Scientist: The target is a response regulatory domain-containing protein from Intrasporangiaceae, possibly one domain of a longer chain.

Target sequence: MVRILIVDDVQIMRIGLASLLSLEPDLHVCGAAASGEQGLTVARQTRPDVVLMDIRMPGLDGVEATRRIVRELPRTRVVVLTGEPSQESRLAALEAGAADYVVKDAVPATVLEAVRRAWDGRATDGPD

Starting binder, a minibinder: DEFVNEDEIDEDVALFVRAVKAAGGNPEDAVEAVVRAFDDHDDKNGKNPSGSMERQLDKIESPGELRFFLQIIEIVREKLARQ

A model of the two together, with the target as the first chain:
């Protein structure tokens, strides 16, 4: 059971993503947050396997939240999910340590695949 | 709030799924059903903001992001139809 934290400032999107993930028998949404700052707080408390991180949020941006989560929670993988992709944001996300970068223009099944790949890579990398 | 625990997520998912199932028709009708269901639920539970879910839709600023959300609704609907 892959434990997932959703971080997205748009409530209806968080609910939609949670519903998509909850229909999968191997996936479980263990928390949701509306900002990078709250996402980091919840990640520390819940220690998810995967974080779905929107990088376009007010306050602490998703790239910086990603960097802090990756540094502080080495067993947690971050999949960045964005509606406004750019080469700049992709490179920033990967430099921050994101396991994957997914565009909200893609088929939603791509999100499921990215989550499963991020978890699968964690299992084969061994303990940190 | 900005922080949602597992019980609240489960309740939100159940309400979303129920609204999507009840709507039928095209995905745009399902979006309206979801908005009404969540606004009605907030009213009944004393949660404030009237129309807040409709304002959340306005925050989906890109056409690609909106298509992504509508496709989530279609996947949920298709999965329910197979049950």
């Amino acid at each position: 059971m892959v434990r997932i934290l959703i971080v997205d400032d748009v409530q209806i999107m968080r609910i939609g993503l949670a519903s998509l993930l909850s229909l999968e028998p191997d996936l479980h949404v263990c928390g949701a947050a509306a900002s990078g700052e709250q996402g980091l707080t919840v990640a520390r408390q819940t220690r998810p396997d995967v974080v779905l991180m929107d990088i376009r949020m007010p306050g602490l941006d998703g790239v910086e939240a990603t960097r802090r989560i990756v540094r502080e929670l080495p067993r947690t993988r971050v999949v960045v999910l964005t509606g406004e992709p750019s080469q700049e944001s992709r490179l920033a996300a990967l430099e921050a340590g994101a396991a994957d970068y997914v565009v909200k223009d893609a088929v939603p099944a791509t999100v499921l695949e990215a989550v499963r790949r991020a978890w699968d890579g964690r299992a084969t990398d061994g303990p940190d | 709030d900005e922080f949602v625990n597992e019980d609240e997520i489960d309740e939100d998912v159940a309400l979303f799924v129920r609204a999507v199932k009840a709507a039928g028709g095209n995905p745009e009708d399902a979006v309206e059903a979801v908005v009404r269901a969540f606004d009605d639920h907030d009213d009944k539970n004393g949660k404030n903001p009237s129309g807040s879910m409709e304002r959340q839709l306005d925050k989906i600023e890109s056409p690609g992001e909106l298509r992504f959300f509508l496709q989530i609704i279609e996947i949920v609907r298709e999965k329910l139809a197979r049950q």

Everything here, structures and binding effects alike, is computed; nothing has been measured. The starting design is the first reference. What does the mutant E6L/I9R/E65M/I72L do?

Colleague: It ranks worse, so the reference stays. In helix 1, the binder's E6 H-bonds to the target's H28 and rests on C30, whereas L6 only grazes A32. I9 sits against V29 and G31, but R9 finds no lasting partner. In helix 4, M65 still touches K104 but gives up E65's salt bridge to it. L72 keeps all of I72's neighbours: G16, L17, L20 and P108. The lost charge pairing is a plausible reason, though the edits can't be separated.

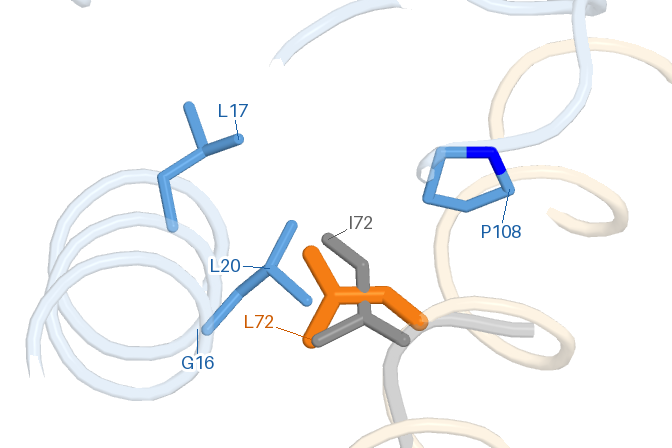
Close-up of I72L beside the target's G16, L17, L20 and P108, with the old side chain gray, the new one orange and the target's residues blue. Dashes in these pictures mark polar contacts in a single prediction; the text goes by what most predictions agree on, which may be fewer bonds.

Scientist: And E6D/F68M/F69H?

Colleague: This one is predicted to be very harmful, and the reference is unchanged. D6 stays on C30 but drops the H-bond to H28. In helix 4, F68 covers the target's M13, L17, K104, P108 and V111; M68 reaches only K104, A106 and V111. F69 lies on I12 and M13, and H69 keeps just I12. New H-bonds from the binder's D1 and S62 don't offset this. Probably the greasy surface around M13 suits the large, nonpolar phenylalanines better.

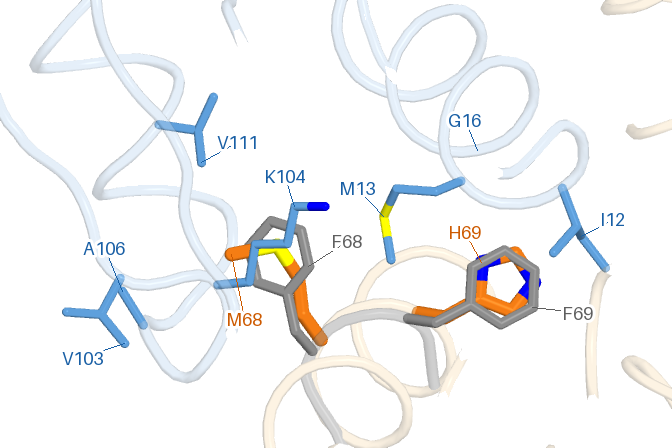
Close-up of F68M and F69H with the target's I12, M13, G16, V103, K104, A106 and V111.

Scientist: Next is F3Y/F16Y/L57Q, with edits in the N-terminal loop, helix 1 and helix 3.

Colleague: A predicted loss; the reference holds. Y16 keeps F16's contacts with the target's I15, G16 and S19. Y3 stays on V42 but leaves Q38. L57 packs against I12, and Q57 scarcely reaches it. Nearby, Q56 loses its H-bond to the backbone of Q11. One likely factor is the polar Q57 facing oily I12, but the three edits come together.

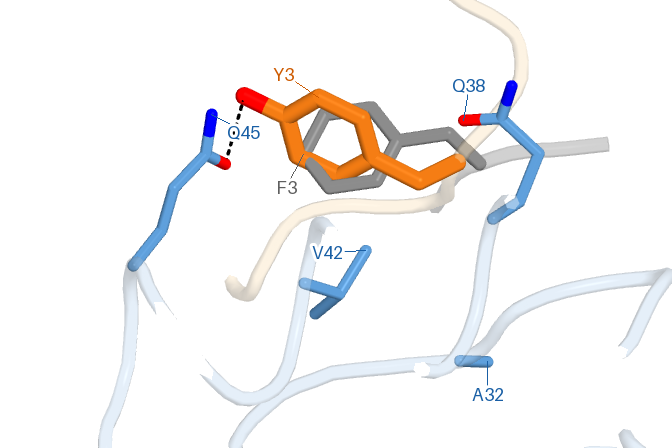
Close-up of F3Y with the target's A32, Q38, V42 and Q45.

Scientist: What about F3L/F16T/F68N/F69W?

Colleague: It ranks far worse, and the reference stays put. The prediction doesn't settle on a way for this mutant to bind, so there are no new contacts to compare. What is at stake is clear from the reference: F3 on the target's Q38 and V42, F16 on I15, G16 and S19, and F68 and F69 over the patch around M13. Swapping phenylalanine for polar T16 and N68 plausibly weakens that greasy contact, but no single edit can be blamed.

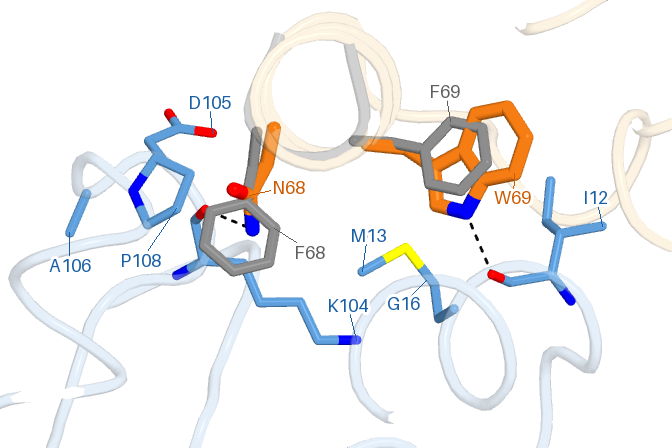
Close-up of F68N and F69W with the target's I12, M13, G16, K104, D105, A106 and P108.

Scientist: Then E2P/R67P/Q71R?

Colleague: Predicted to be neutral: it ranks about level, and the reference is kept. E2 merely brushes the target's A32, A33, A34 and Q38, and P2 makes no steady contact here. R71 stays on P108, as Q71 does. P67 gives up R67's salt bridge to D105, and V4 moves off A32. With so little change in rank, that salt bridge may matter little, unless another edit compensates.

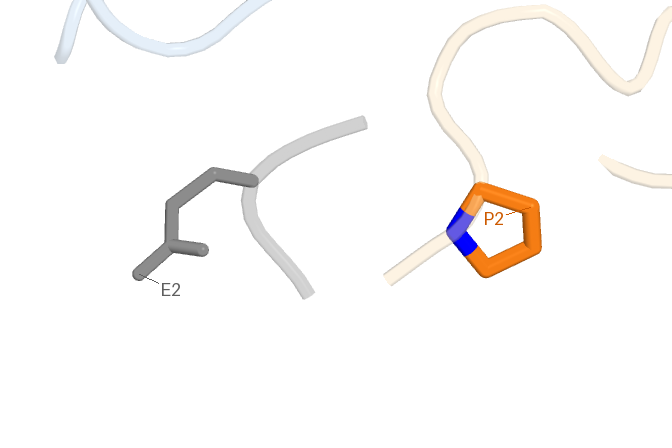
Close-up of E2P, with the old binder laid onto the new pose and no target residue close enough to be drawn.

Scientist: How does E6D/V34M/I60F/R67Q fare?

Colleague: It ranks worse, leaving the reference as it is. Two edits add contact: M34 in helix 2 reaches the target's I12, and F60, in the loop before helix 4, packs against V10, I12 and M13. Two edits give contact up: D6 keeps C30 but not the H-bond to H28, and Q67 lacks the salt bridge to D105. Aspartate's shorter side chain may be why H28 is lost. The extra greasy contact evidently doesn't make up the difference.

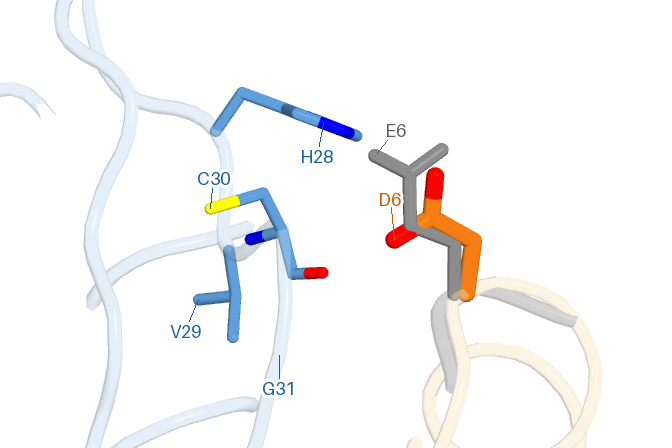
Close-up of E6D with the target's H28, V29, C30 and G31.

Scientist: And E6R/D12S/G64A/V76Q?

Colleague: Predicted to be harmful, so the reference remains. Yet the edited positions hold on well. R6 still H-bonds to the target's H28, though it leaves C30. S12 stays on I15, A64 gains D105, and Q76 remains on L23 while adding H-bonds to S19's side chain and backbone. Elsewhere, K79 loses its salt bridge to E24 and V4 leaves A32. These contacts don't clearly explain the drop.

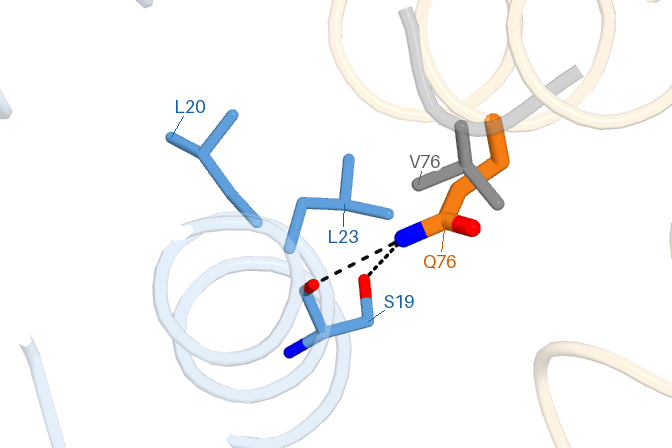
Close-up of V76Q with the target's S19, L20 and L23.

Scientist: Now E6V/F68I/K79D.

Colleague: Another mutant that ranks worse, with the reference untouched. V6 keeps C30 but can't H-bond to the target's H28. I68 holds K104 and P108 and loses M13, L17 and V111. D79 still touches L23, but K79's salt bridge to E24 is gone. Isoleucine is smaller than phenylalanine, which may be why I68 covers less of the patch. The share owed to each edit is unknown.

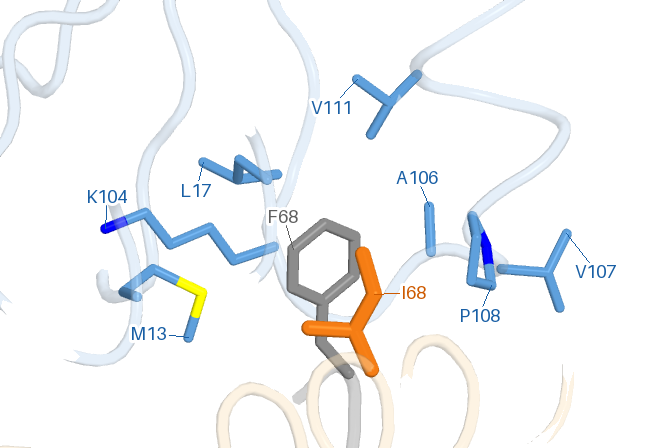
Close-up of F68I with the target's M13, L17, K104, A106, V107, P108 and V111.

Scientist: What does V13H/Q56V/F69M do?

Colleague: It is a large predicted loss; the reference stands. H13 gains an H-bond to the target's S19 but leaves A18. V56 stays on I12 without Q56's H-bond to the backbone of Q11, which a valine side chain can't make. M69 keeps I12 and M13 and even adds G16. Around them, M53 slips off I12 and I72 off L17. The missing Q11 bond may contribute, but the contacts don't account for so large a drop.

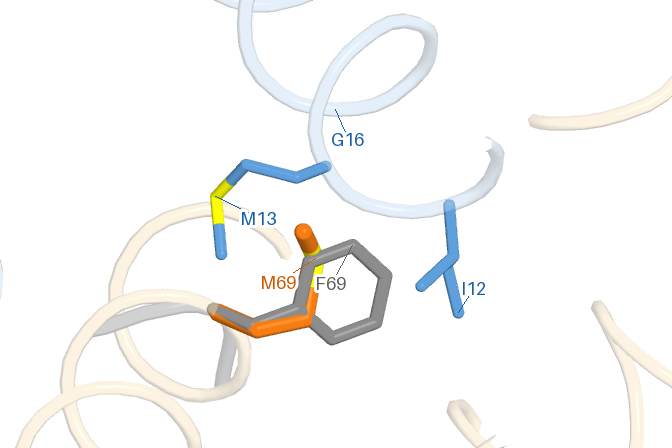
Close-up of F69M with the target's I12, M13 and G16.

Scientist: V13L/Q71L/I72F keeps things greasy. Does that work?

Colleague: No, it ranks far worse, and the reference carries on. Again no dependable bound arrangement emerges, so only the old contacts can be read: V13 on the target's A18 and S19, Q71 on P108, and I72 among G16, L17, L20 and P108. Because L13 and F72 are bulkier than what they replace, a tight fit could be the problem. That remains a guess.

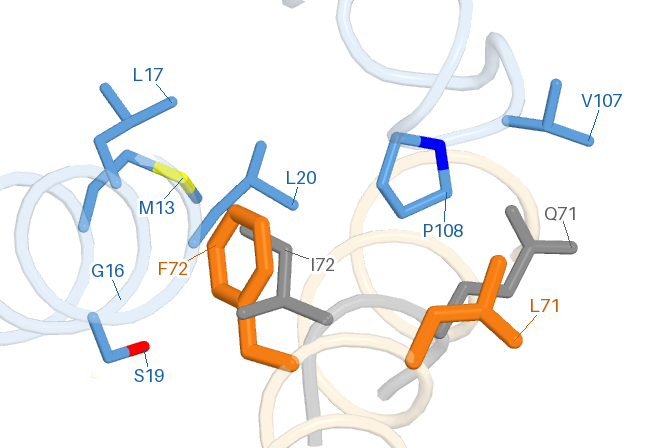
Close-up of I72F and Q71L with the target's M13, G16, L17, S19, L20, V107 and P108.

Scientist: E2P comes back in E2P/E11A/V17F/M53F. Any different?

Colleague: Yes, this is a predicted gain, and all four edits carry forward into a new reference. P2 now packs on the target's Q38 and makes a backbone H-bond to it. F17, in helix 1, reaches S19 and L23, which V17 doesn't touch. F53 keeps M53's contacts with Q11 and I12 and adds I15. A11, like E11, touches nothing steadily. Larger aromatic side chains covering more greasy surface is a reasonable explanation, but credit can't be divided among the edits.

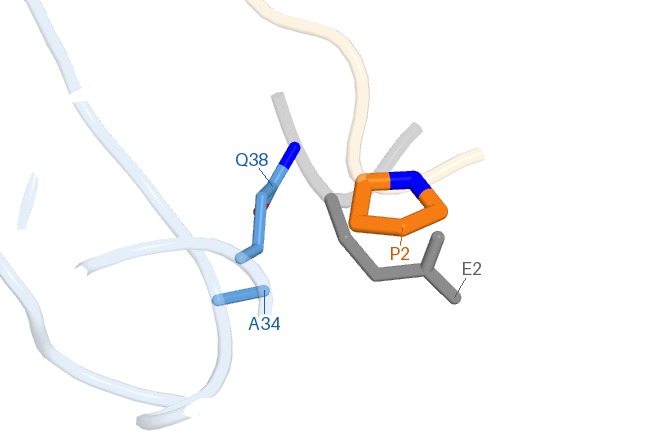
Close-up of E2P with the target's A34 and Q38.

Scientist: Against that new reference, what about D1S/V4S/P49S?

Colleague: It ranks better, so these three edits join the earlier four in the reference. S4 forms a backbone-to-backbone H-bond with the target's A32, where V4 only brushes A32 and Q38. Positions 1 and 49 make no steady contact before or after, and L57 drifts off I12. The new bond at A32 may help, but the contacts don't show which edit matters.

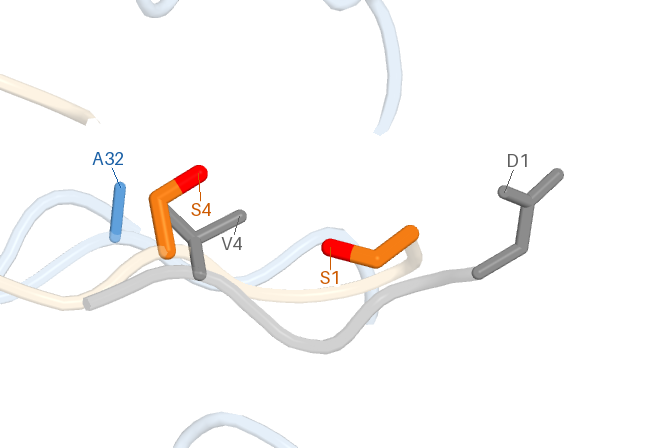
Close-up of V4S and D1S with the target's A32.

Scientist: And F3P/F38L/I60L on top of it?

Colleague: Predicted to be harmful; the reference is not replaced. P3 loses F3's contact with the target's V42, and L38, in helix 2, loses F38's contact with I15. L60 does gain M13. The N-terminal stretch also shifts: S4 gives up its backbone bond to A32, N5 H-bonds to A32's backbone instead, and E6 no longer packs on H28 and C30. Losing two aromatic contacts is a likely cost, shared in unknown proportion.

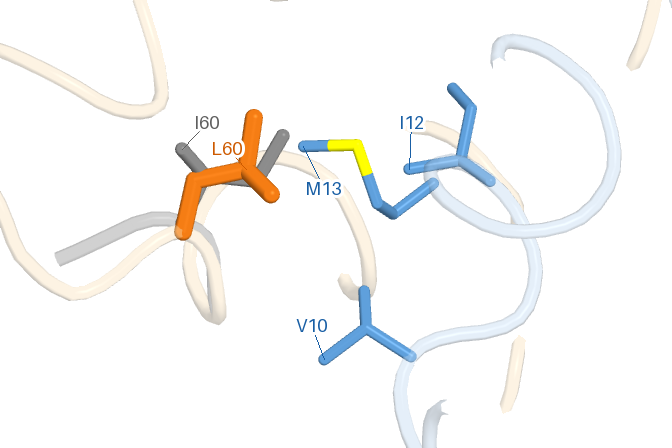
Close-up of I60L with the target's V10, I12 and M13.

Scientist: S4I/F16N/F38L?

Colleague: Far worse in rank, so the reference stays. I4 keeps the backbone bond to the target's A32 and packs on it too. N16 H-bonds to S19 and touches I15, but leaves G16. L38 barely meets I15, and F53 pulls away from Q11 and I12. A small polar asparagine is probably a poor replacement for phenylalanine in this greasy spot, though F38L may add to the loss.

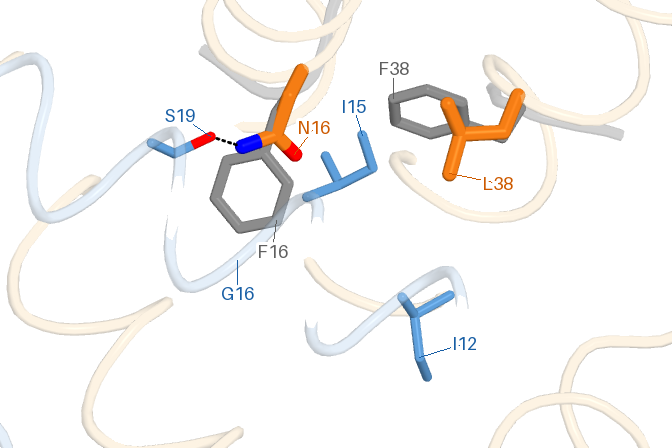
Close-up of F16N and F38L with the target's I12, I15, G16 and S19.

Scientist: How about F53I/L57K/E65K?

Colleague: A predicted loss, and the reference is retained. I53 makes none of F53's contacts with the target's Q11, I12 and I15. K57 makes no steady contact, where L57 only skims I12. K65 moves to G83, giving up M13 and the salt bridge to K104. Putting a lysine near K104 sets like charges close together, a plausible part of the penalty.

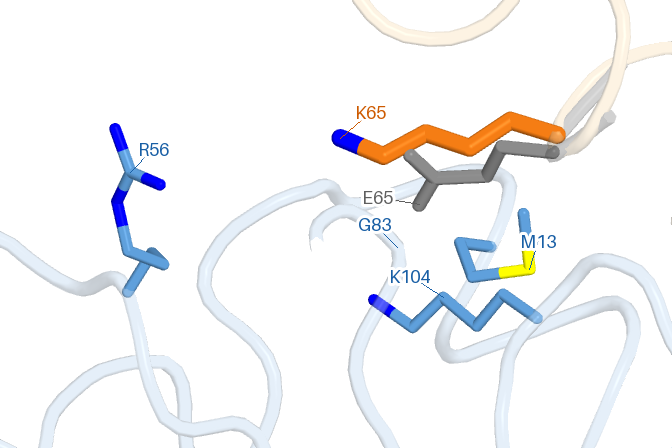
Close-up of E65K with the target's M13, R56, G83 and K104.

Scientist: F16L/E65D/K79R makes milder swaps. Does it move the ranking?

Colleague: Hardly: it is predicted to be harmless but no improvement, so the reference is kept. L16 stays on the target's I15 and S19. D65 keeps the salt bridge to K104 and H-bonds to the backbone of G83, though it sits near the like-charged D54. R79 remains on L23 and pairs with E24. The neutral result fits swaps that preserve greasiness or charge.

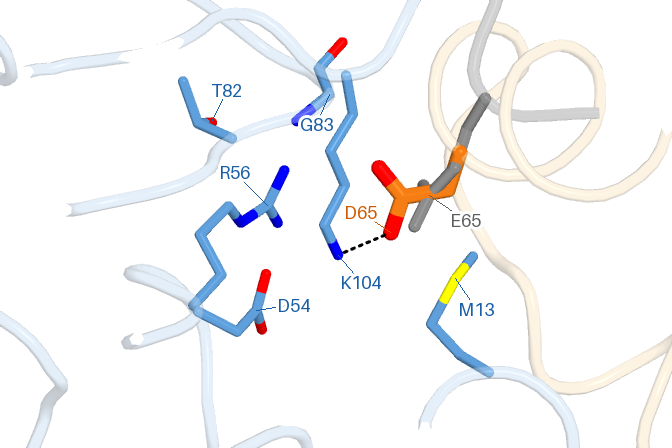
Close-up of E65D with the target's M13, D54, R56, T82, G83 and K104.

Scientist: And S4I/E6M/F16R/V34F?

Colleague: It is predicted to be strongly harmful, and the reference survives. R16 barely touches the target's I15, where F16 also covers G16 and S19. M6 packs on V29, C30 and G31 but loses the H-bond to H28, while I9 is displaced from V29 and G31. I4 rests on A32 without the backbone bond, and F34 only skims I15. A charged arginine against this greasy surface is one likely cause among several.

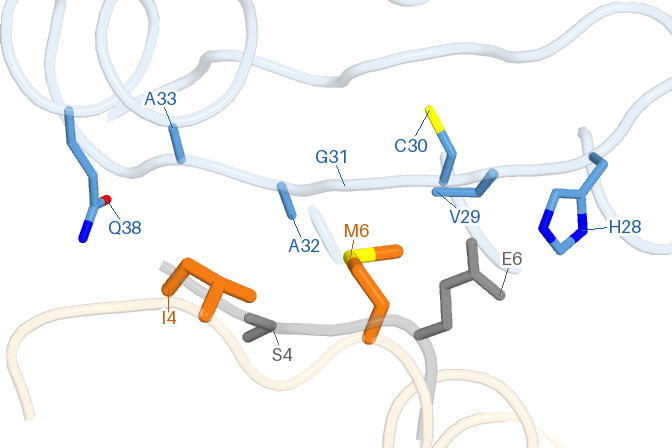
Close-up of E6M and S4I with the target's H28, V29, C30, G31, A32, A33 and Q38.

Scientist: S1T/P2V/F53A/I72H?

Colleague: Ranks far worse; no change to the reference. V2 loses P2's packing on the target's Q38 and its backbone bond with A34. A53 touches nothing steadily, so F53's hold on Q11, I12 and I15 goes. H72 still sits among G16, L17, L20 and P108, but it is more polar than isoleucine. T1, like S1, makes no steady contact. Alanine's small size probably explains the gap at position 53, not necessarily the whole loss.

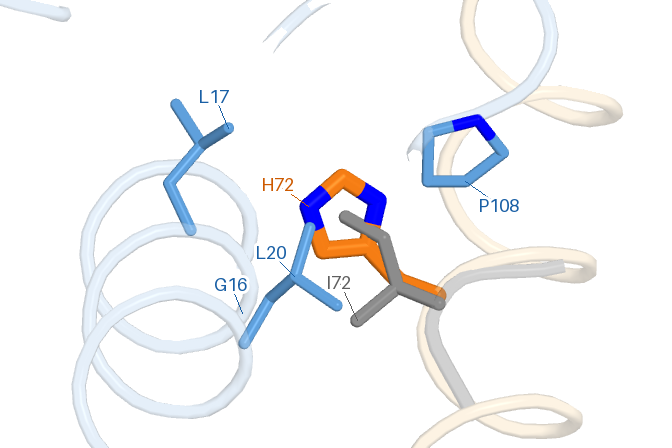
Close-up of I72H with the target's G16, L17, L20 and P108.

Scientist: What of S1M/S4E/R67E?

Colleague: It ranks worse, and the reference stays. M1 makes no steady contact. E4 keeps the backbone bond to the target's A32 and packs on it. E67 shifts to A106, while E61, in the loop before helix 4, loses its salt bridge to R56. Swapping R67 for glutamate puts negative charge near D105, which may hurt.

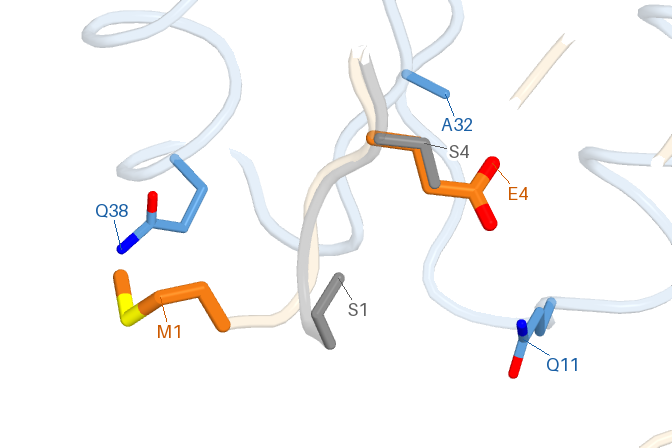
Close-up of S4E and S1M with the target's Q11, A32 and Q38.

Scientist: So which design comes out on top?

Colleague: The reference carrying E2P/E11A/V17F/M53F and D1S/V4S/P49S. It is predicted to bind better than the starting design.

Final sequence: SPFSNEDEIDADVALFFRAVKAAGGNPEDAVEAVVRAFDDHDDKNGKNSSGSFERQLDKIESPGELRFFLQIIEIVREKLARQ

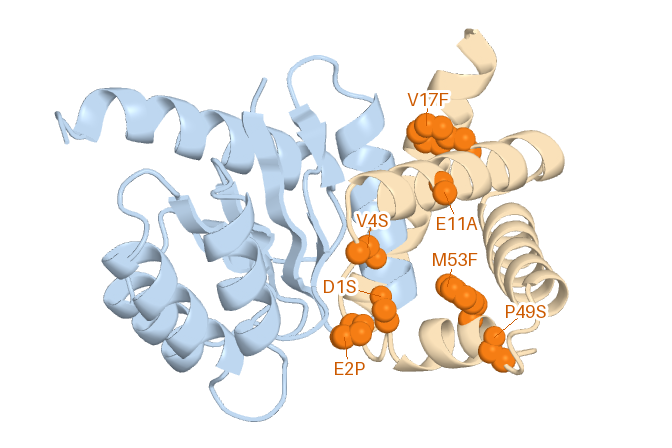
The whole final complex, with the target pale blue, the binder pale orange and the side chains that differ from the start shown as orange spheres.

Scientist: What, then, does this target want from a binder?

Colleague: Mostly a greasy face. The predictions favor large nonpolar side chains over the target's I12, M13, I15, L17, L20, L23 and P108. In the binder, F16, F53, F68, F69 and I72 carry much of that surface, with V13, F17, I75 and V76 around them. At 16, leucine appears tolerable, while mutants with threonine, asparagine or arginine all rank far worse. No replacement tried at 68, 69 or 72 appears in a mutant that holds its rank, including greasy ones, so shape may count there too.

Around that face, polar partners look worth keeping: E6 for H28, Q56 for the backbone of Q11, and an acidic residue at 65 for K104. Every mutant that changes E6 ranks worse, even with arginine keeping the H-bond. At the N-terminal loop, P2 and S4 sit in the best design, and the predictions give no support for isoleucine or glutamate at 4.

What to avoid is polar or charged side chains against the greasy patch, lysine facing K104, and trading away F53. Each lesson keeps its doubt, because every mutant combines several edits and none was isolated.